# Shaping a nanobody against a gene transfer agent family protein

A phenylalanine near the end of a helix marks this site on a gene transfer agent family protein from Pseudomonadota. The binder is a 121-residue nanobody. All structures and effects here are computed predictions, and none is confirmed by experiment.

Target: MSLCAIDLEWGDGTYTFALPIAQLEELQRICDAGPMVIAERLRHGIWKIEDVHATMRLGLIGGGMAPVDAMRLVKTYVHDRPWGESALPALAVISAALFGKPDEPVGKSPADGEESVPPAQTESSTSETSTASAA

Starting binder: QVQLVESGGGLVQAGGSLRLSCAASGYTSSIFIIGWFRQAPGKEREGVAAMLWDVDLTLYADSVKGRFTISRDKGKNTVYLQMDSLKPEDTATYYCAALVEVPGPRAKRQWGQGTQVTVSS

Numbering runs sequentially along each chain, without an antibody scheme. That phenylalanine, target F99, starts out surrounded by binder I33, F37, A50, A97 and L99. On another helix, target M36, E40 and R43 offer a mix of hydrophobic and charged side chains. All mutations are in the binder, and each variant is made from and compared with the best design so far.

## D54Y + L57I + L59F

In CDR2, D54 forms a salt bridge with target R43, L57 grazes target L8 and A92, and L59 rests on target I6 and A96. In this variant, the predicted interaction is weakened, with no reliable pose. Losing the salt bridge is one plausible cause, but the mutations cannot be separated.

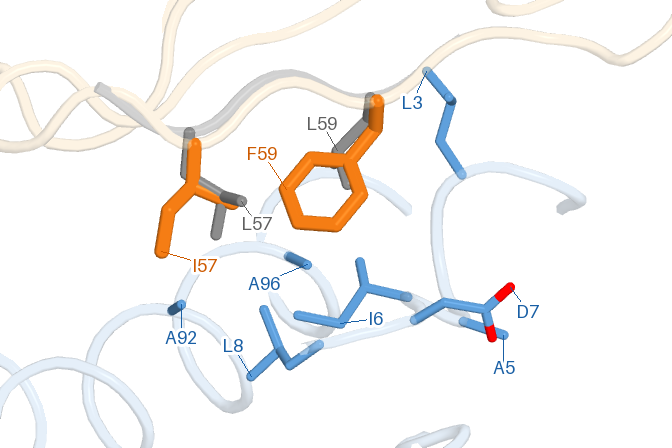
L59F and L57I on the earlier pose near target I6, L8 and A96, with old side chains gray, new ones orange and target residues blue. Only one of the repeated predictions is pictured each time, with dashes for its possible hydrogen bonds; a bond that most other predictions lack is treated as absent in the text.

## F32T

F32 in CDR1 lies against target M36, A39 and R43. If F32T is introduced, binding is expected to weaken. No dependable pose emerges; small, polar threonine probably cannot cover this patch.

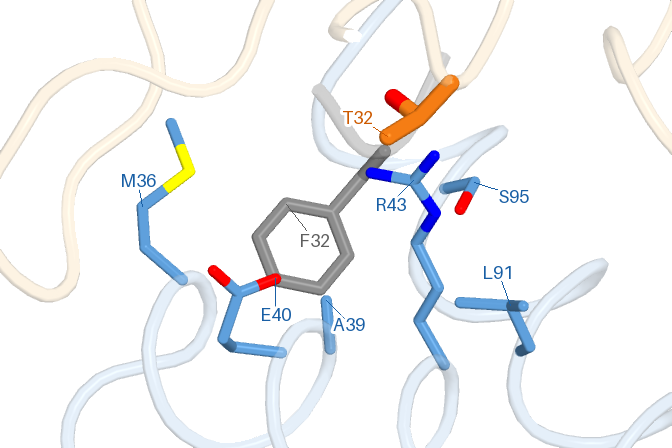
F32T near target M36, A39 and R43.

## F32L

Leucine now replaces the same ring beside target M36, A39 and R43. Predicted affinity is retained, and F32 stays. The binder repositions, with L32 touching target M36 and R43 but not A39. Hydrophobic bulk seems to matter more than aromaticity.

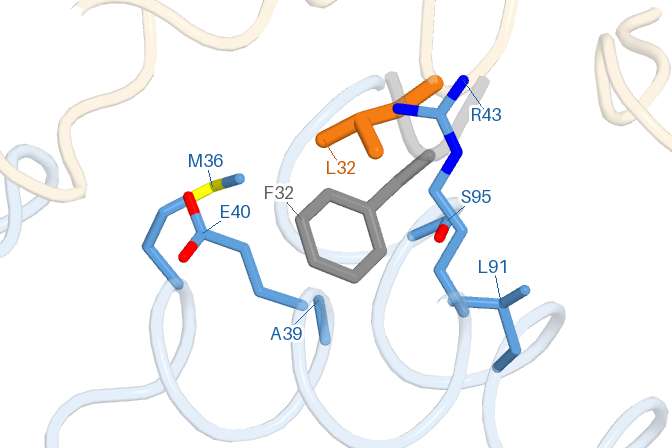
F32L near target M36, A39 and R43.

## I31E + A97Y + L99W

The I31 backbone hydrogen-bonds to target R43, A97 touches target F99, and L99 touches target L98 and F99. Against the best design so far, this variant is predicted to bind more weakly. Its placement is uncertain; the added rings may crowd target F99, though I31E could contribute.

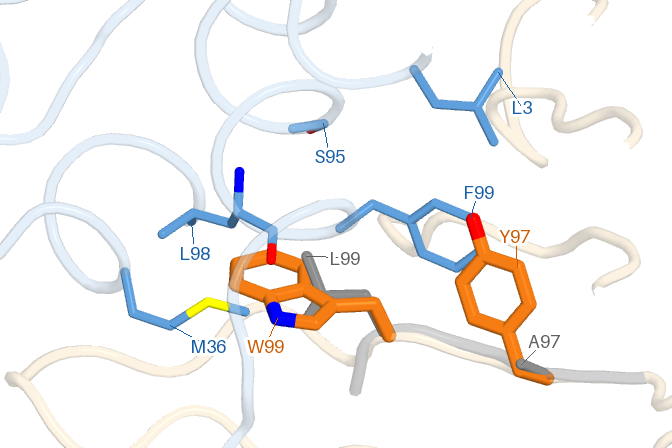
L99W and A97Y on the earlier pose near target L98 and F99.

## R106G

R106 in CDR3 only brushes target M36. With R106G, the modelled hold on the target is stronger, and the mutation is carried forward. G106 also just brushes that methionine, but the binder moves and its E101 gains a hydrogen bond to target H44. Glycine may let the loop settle more favorably.

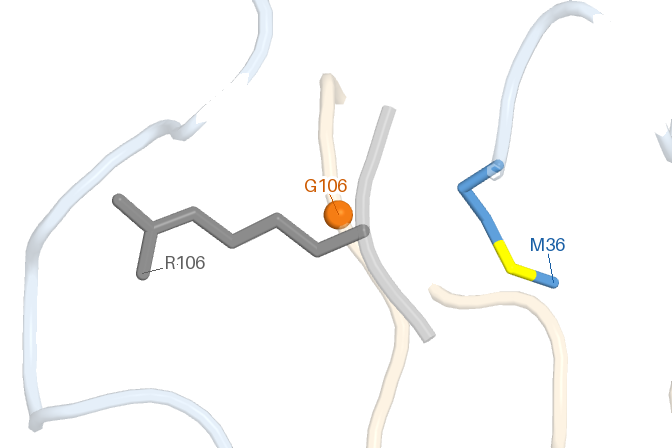
R106G near target M36.

## I33P

I33 sits against target F99. With I33P, the binder is predicted to bind far more loosely and has no trustworthy pose. Proline lacks a backbone NH and restricts the chain, so it may distort this part of CDR1.

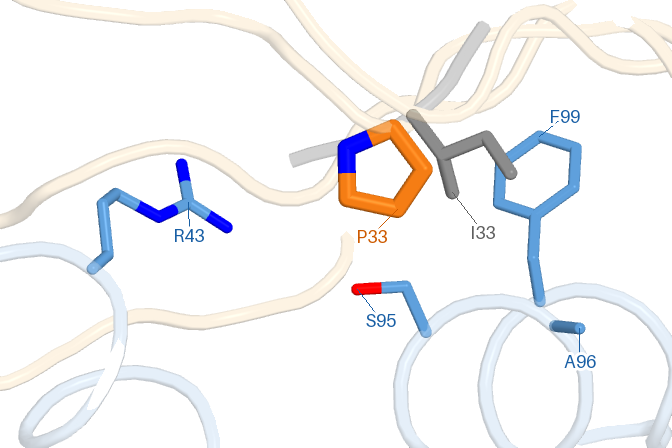
I33P near target S95, A96 and F99.

## S29N + A97T + A107L

The S29 backbone hydrogen-bonds to target R43, A97 meets target F99, and A107 meets target M36. In this variant, the computed interaction is greatly weakened. No convincing pose results; larger side chains may fit poorly at either alanine, but no mutation is isolated.

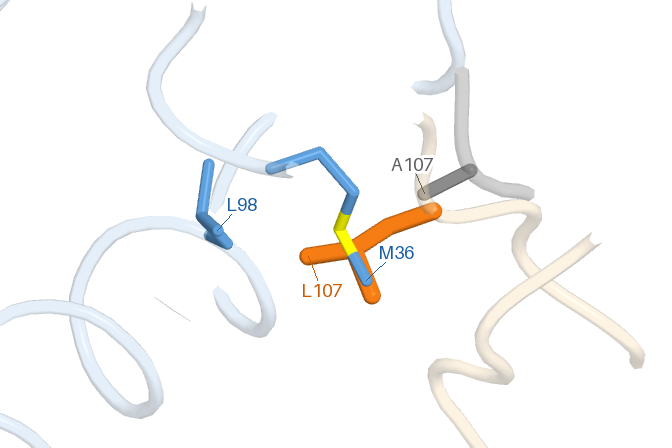
A107L on the earlier pose near target M36 and L98.

## I33V

Valine shortens I33, which contacts target F99, by one carbon. If I33V is introduced, binding is expected to stay about the same, so I33 remains. V33 still reaches target F99, while binder L52 gains target S95 and binder E101 loses its packing against target E40. A branched hydrophobic side chain apparently suffices.

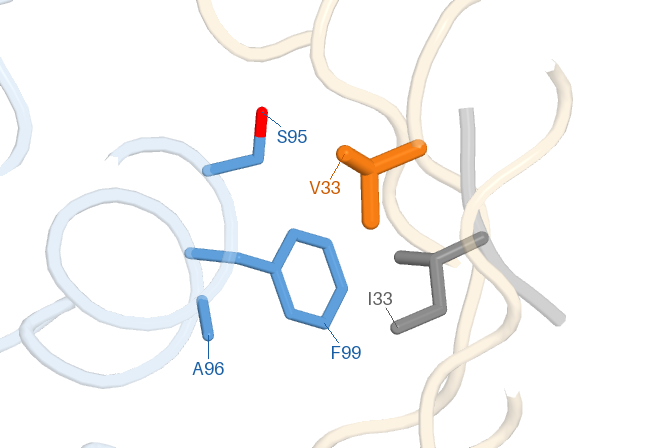
I33V near target S95, A96 and F99.

## P105G

P105 in CDR3 makes no lasting contact with the target. Predicted affinity improves over the best design so far, and P105G is kept.

G105 makes no lasting contact either, but the binder reseats. Its F37 gains target G100, L52 trades target A92 for L91, and V55 reaches target R43, which loses its hydrogen bonds to the binder backbone at S29 and I31. The benefit is probably indirect, through a more flexible loop.

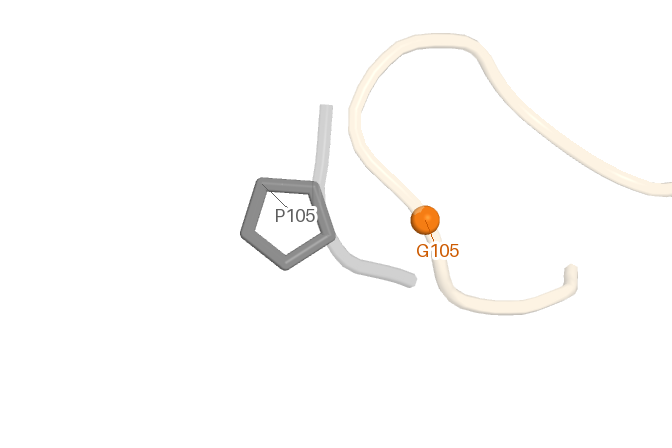
P105G, with the old binder on the new pose and no target residue close enough to draw.

## I33W + L59F + K108S

I33 touches target S95 and F99, L59 covers target A92, S95 and A96, and K108 grazes target V106. This variant is predicted to bind much more weakly and cannot be placed reliably. The rings may be too large against the target helix, although their separate effects are unknown.

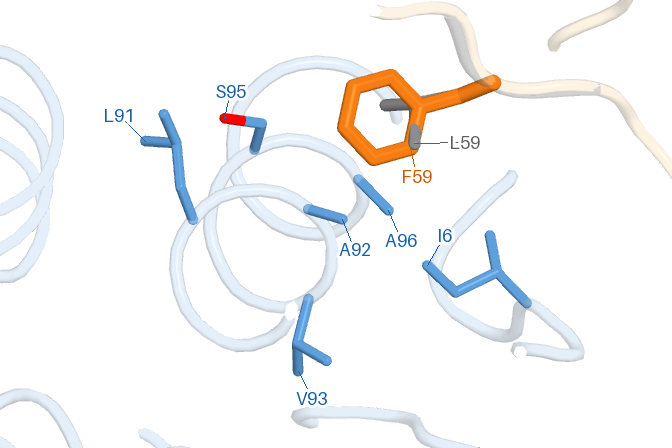
L59F on the earlier pose near target A92, S95 and A96.

## E101S

E101 in CDR3 touches target M36 and forms a salt bridge with target R43, but lies near the like charge of target E40. With E101S, the modelled hold is weaker, so E101 stays.

S101 hydrogen-bonds to target E40 in an altered pose. The binder regains its backbone bonds to target R43, but its F37 loses target G100 and P102, and its L52 loses target L91. Here, relieving the repulsion apparently does not repay the lost salt bridge and packing.

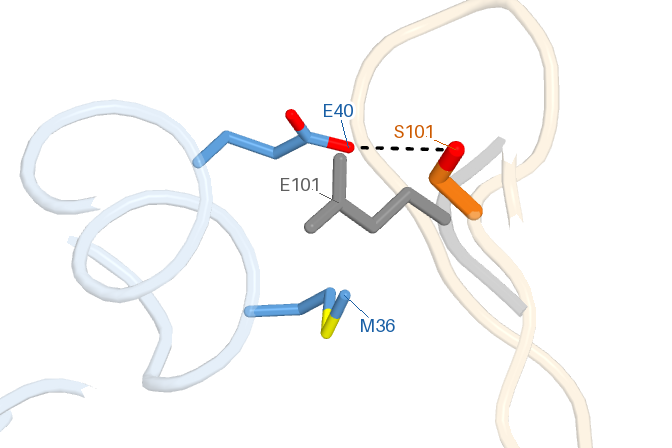
E101S near target M36 and E40, with the old binder on the new pose.

## F32L + L57F + A97R

F32 contacts target M36, A39 and R43, L57 contacts target L91 and A92, and A97 contacts target F99. This variant is predicted to bind far more loosely, with no credible pose. Since F32L alone was tolerated earlier, suspicion falls on L57F or A97R, which puts a long, charged side chain beside target F99.

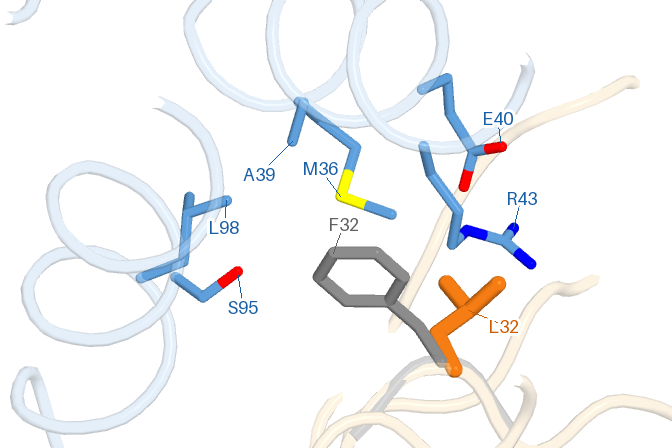
F32L on the earlier pose near target M36, A39 and R43.

## A50E

A50 in CDR2 also borders target F99. With A50E, the predicted interaction is greatly weakened and the placement is unresolved. Glutamate likely forces extra bulk and a poorly solvated charge into this hydrophobic cluster.

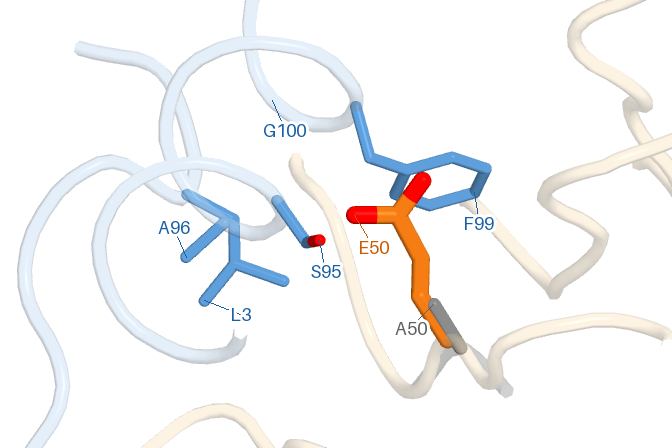
A50E on the earlier pose near target A96, F99 and G100.

## L99V

Binder L99 now leans on target L98. If L99V is introduced, binding is expected to stay about the same, and the mutation is set aside. V99 contacts target F99 instead, and binder F32 picks up target L98. Binder R109 and W111 lose target P102, and binder K65 loses its hydrogen bond to target D7. The gains and losses seem to cancel.

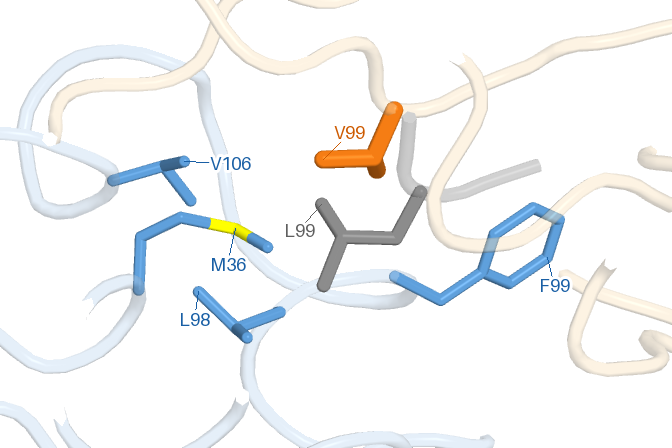
L99V near target M36, L98 and F99.

## K108E

K108 has only marginal contact with target V106. Predicted affinity is retained, and K108 stays. E108 has no persistent target partner, which probably explains why reversing the charge matters so little.

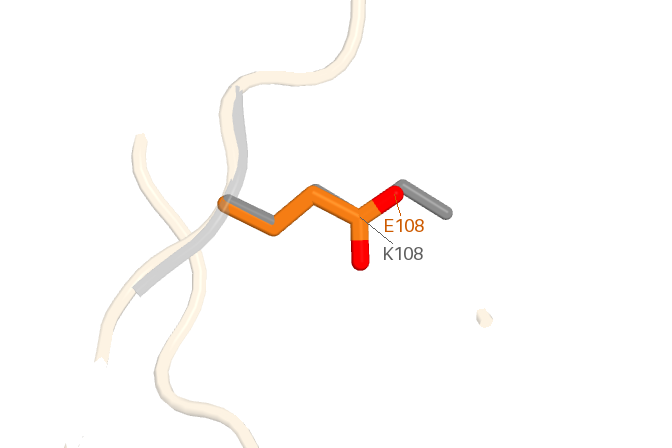
K108E, with the old binder on the new pose and no target residue close enough to draw.

## L99V + E101S + A107G

L99 touches target L98, A107 touches target M36, and E101 lies by target M36 and E40 while pairing with R43. This variant is predicted to bind tighter, and all three mutations are carried forward.

In the rearranged complex, V99 meets target M36 and F99, S101 hydrogen-bonds to target E40, and G107 only skims target M36. Binder F32 gains target L91 and S95, and binder V55 gains target L91, although the L59 contact with target A92 and the K65 bond to target D7 disappear.

Alone, L99V was neutral and E101S unfavorable; A107G was never tested separately. The smaller side chains may together allow a closer fit, so credit belongs to the combination.

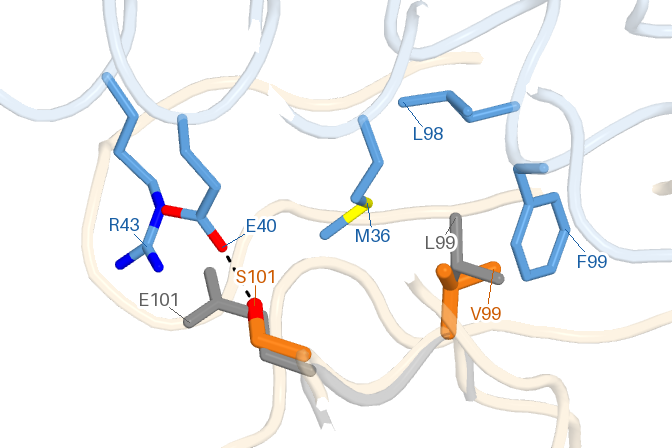
E101S and L99V near target M36, E40 and F99, with the old binder on the new pose.

## L52P + S101P + G107L

L52 rests on target L91, S101 hydrogen-bonds to target E40, and G107 skims target M36. In this variant, the modelled hold is far weaker.

Neither proline keeps a steady target contact. L107 reaches target M36 and L98, but the binder shifts: its V99 loses target M36, and its F32 gives up target L91 and S95 for E40. The new contacts apparently cannot offset these losses.

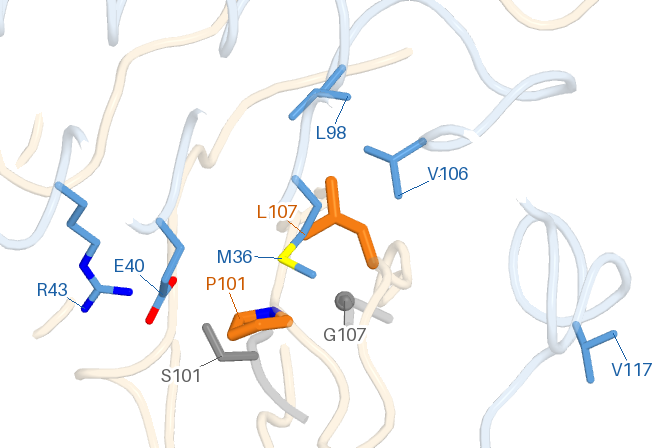
G107L and S101P near target M36, E40 and L98.

## S101W + G105H + G107S

S101 bonds to target E40, G105 lightly touches target M36 and V37, and G107 brushes target M36. This variant is predicted to bind far more loosely, and no firm pose is found. Added bulk or lost glycine flexibility could be responsible.

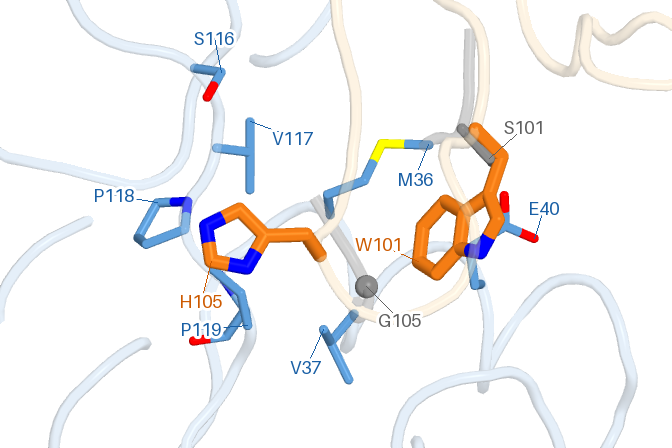
S101W and G105H on the earlier pose near target M36, V37 and E40.

## The overall best design

The best design carries L99V + E101S + P105G + R106G + A107G, all in CDR3. It is predicted to bind far better than the start, with a confidently modelled interface.

Its sequence: QVQLVESGGGLVQAGGSLRLSCAASGYTSSIFIIGWFRQAPGKEREGVAAMLWDVDLTLYADSVKGRFTISRDKGKNTVYLQMDSLKPEDTATYYCAAVVSVPGGGGKRQWGQGTQVTVSS

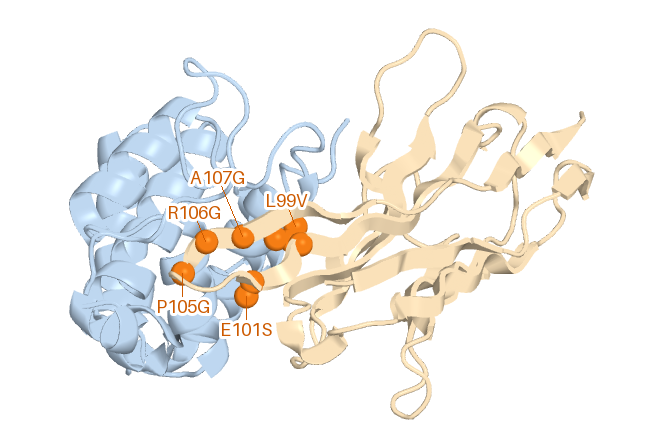
The whole final complex, with the target pale blue, the binder pale orange and side chains that differ from the start as orange spheres.

## What this target wants

The predictions favor a compact hydrophobic cradle for target F99, built from binder I33, F37, A50, A97 and V99, with valine also tolerated at 33. Binder position 32 suits a large hydrophobic side chain, here a phenylalanine spanning target M36 and R43 on one helix and L91, S95 and L98 on another. Binder L52, V55, L57 and L59 extend this nonpolar cover along target L91 to A96.

Among polar contacts, the best model pairs binder D54 with target R43 and bonds binder R109 to the backbone of target L98 and F99. Binder S101 complements target E40, but is favored only alongside L99V + A107G. Glycines are preferred at binder positions 105 and 106, probably for their flexibility.

The predictions disfavor threonine at binder position 32, proline at 33 and glutamate at 50. Enlarging binder residue 59, 97 or 107 also looks risky, although that evidence comes only from combined mutations.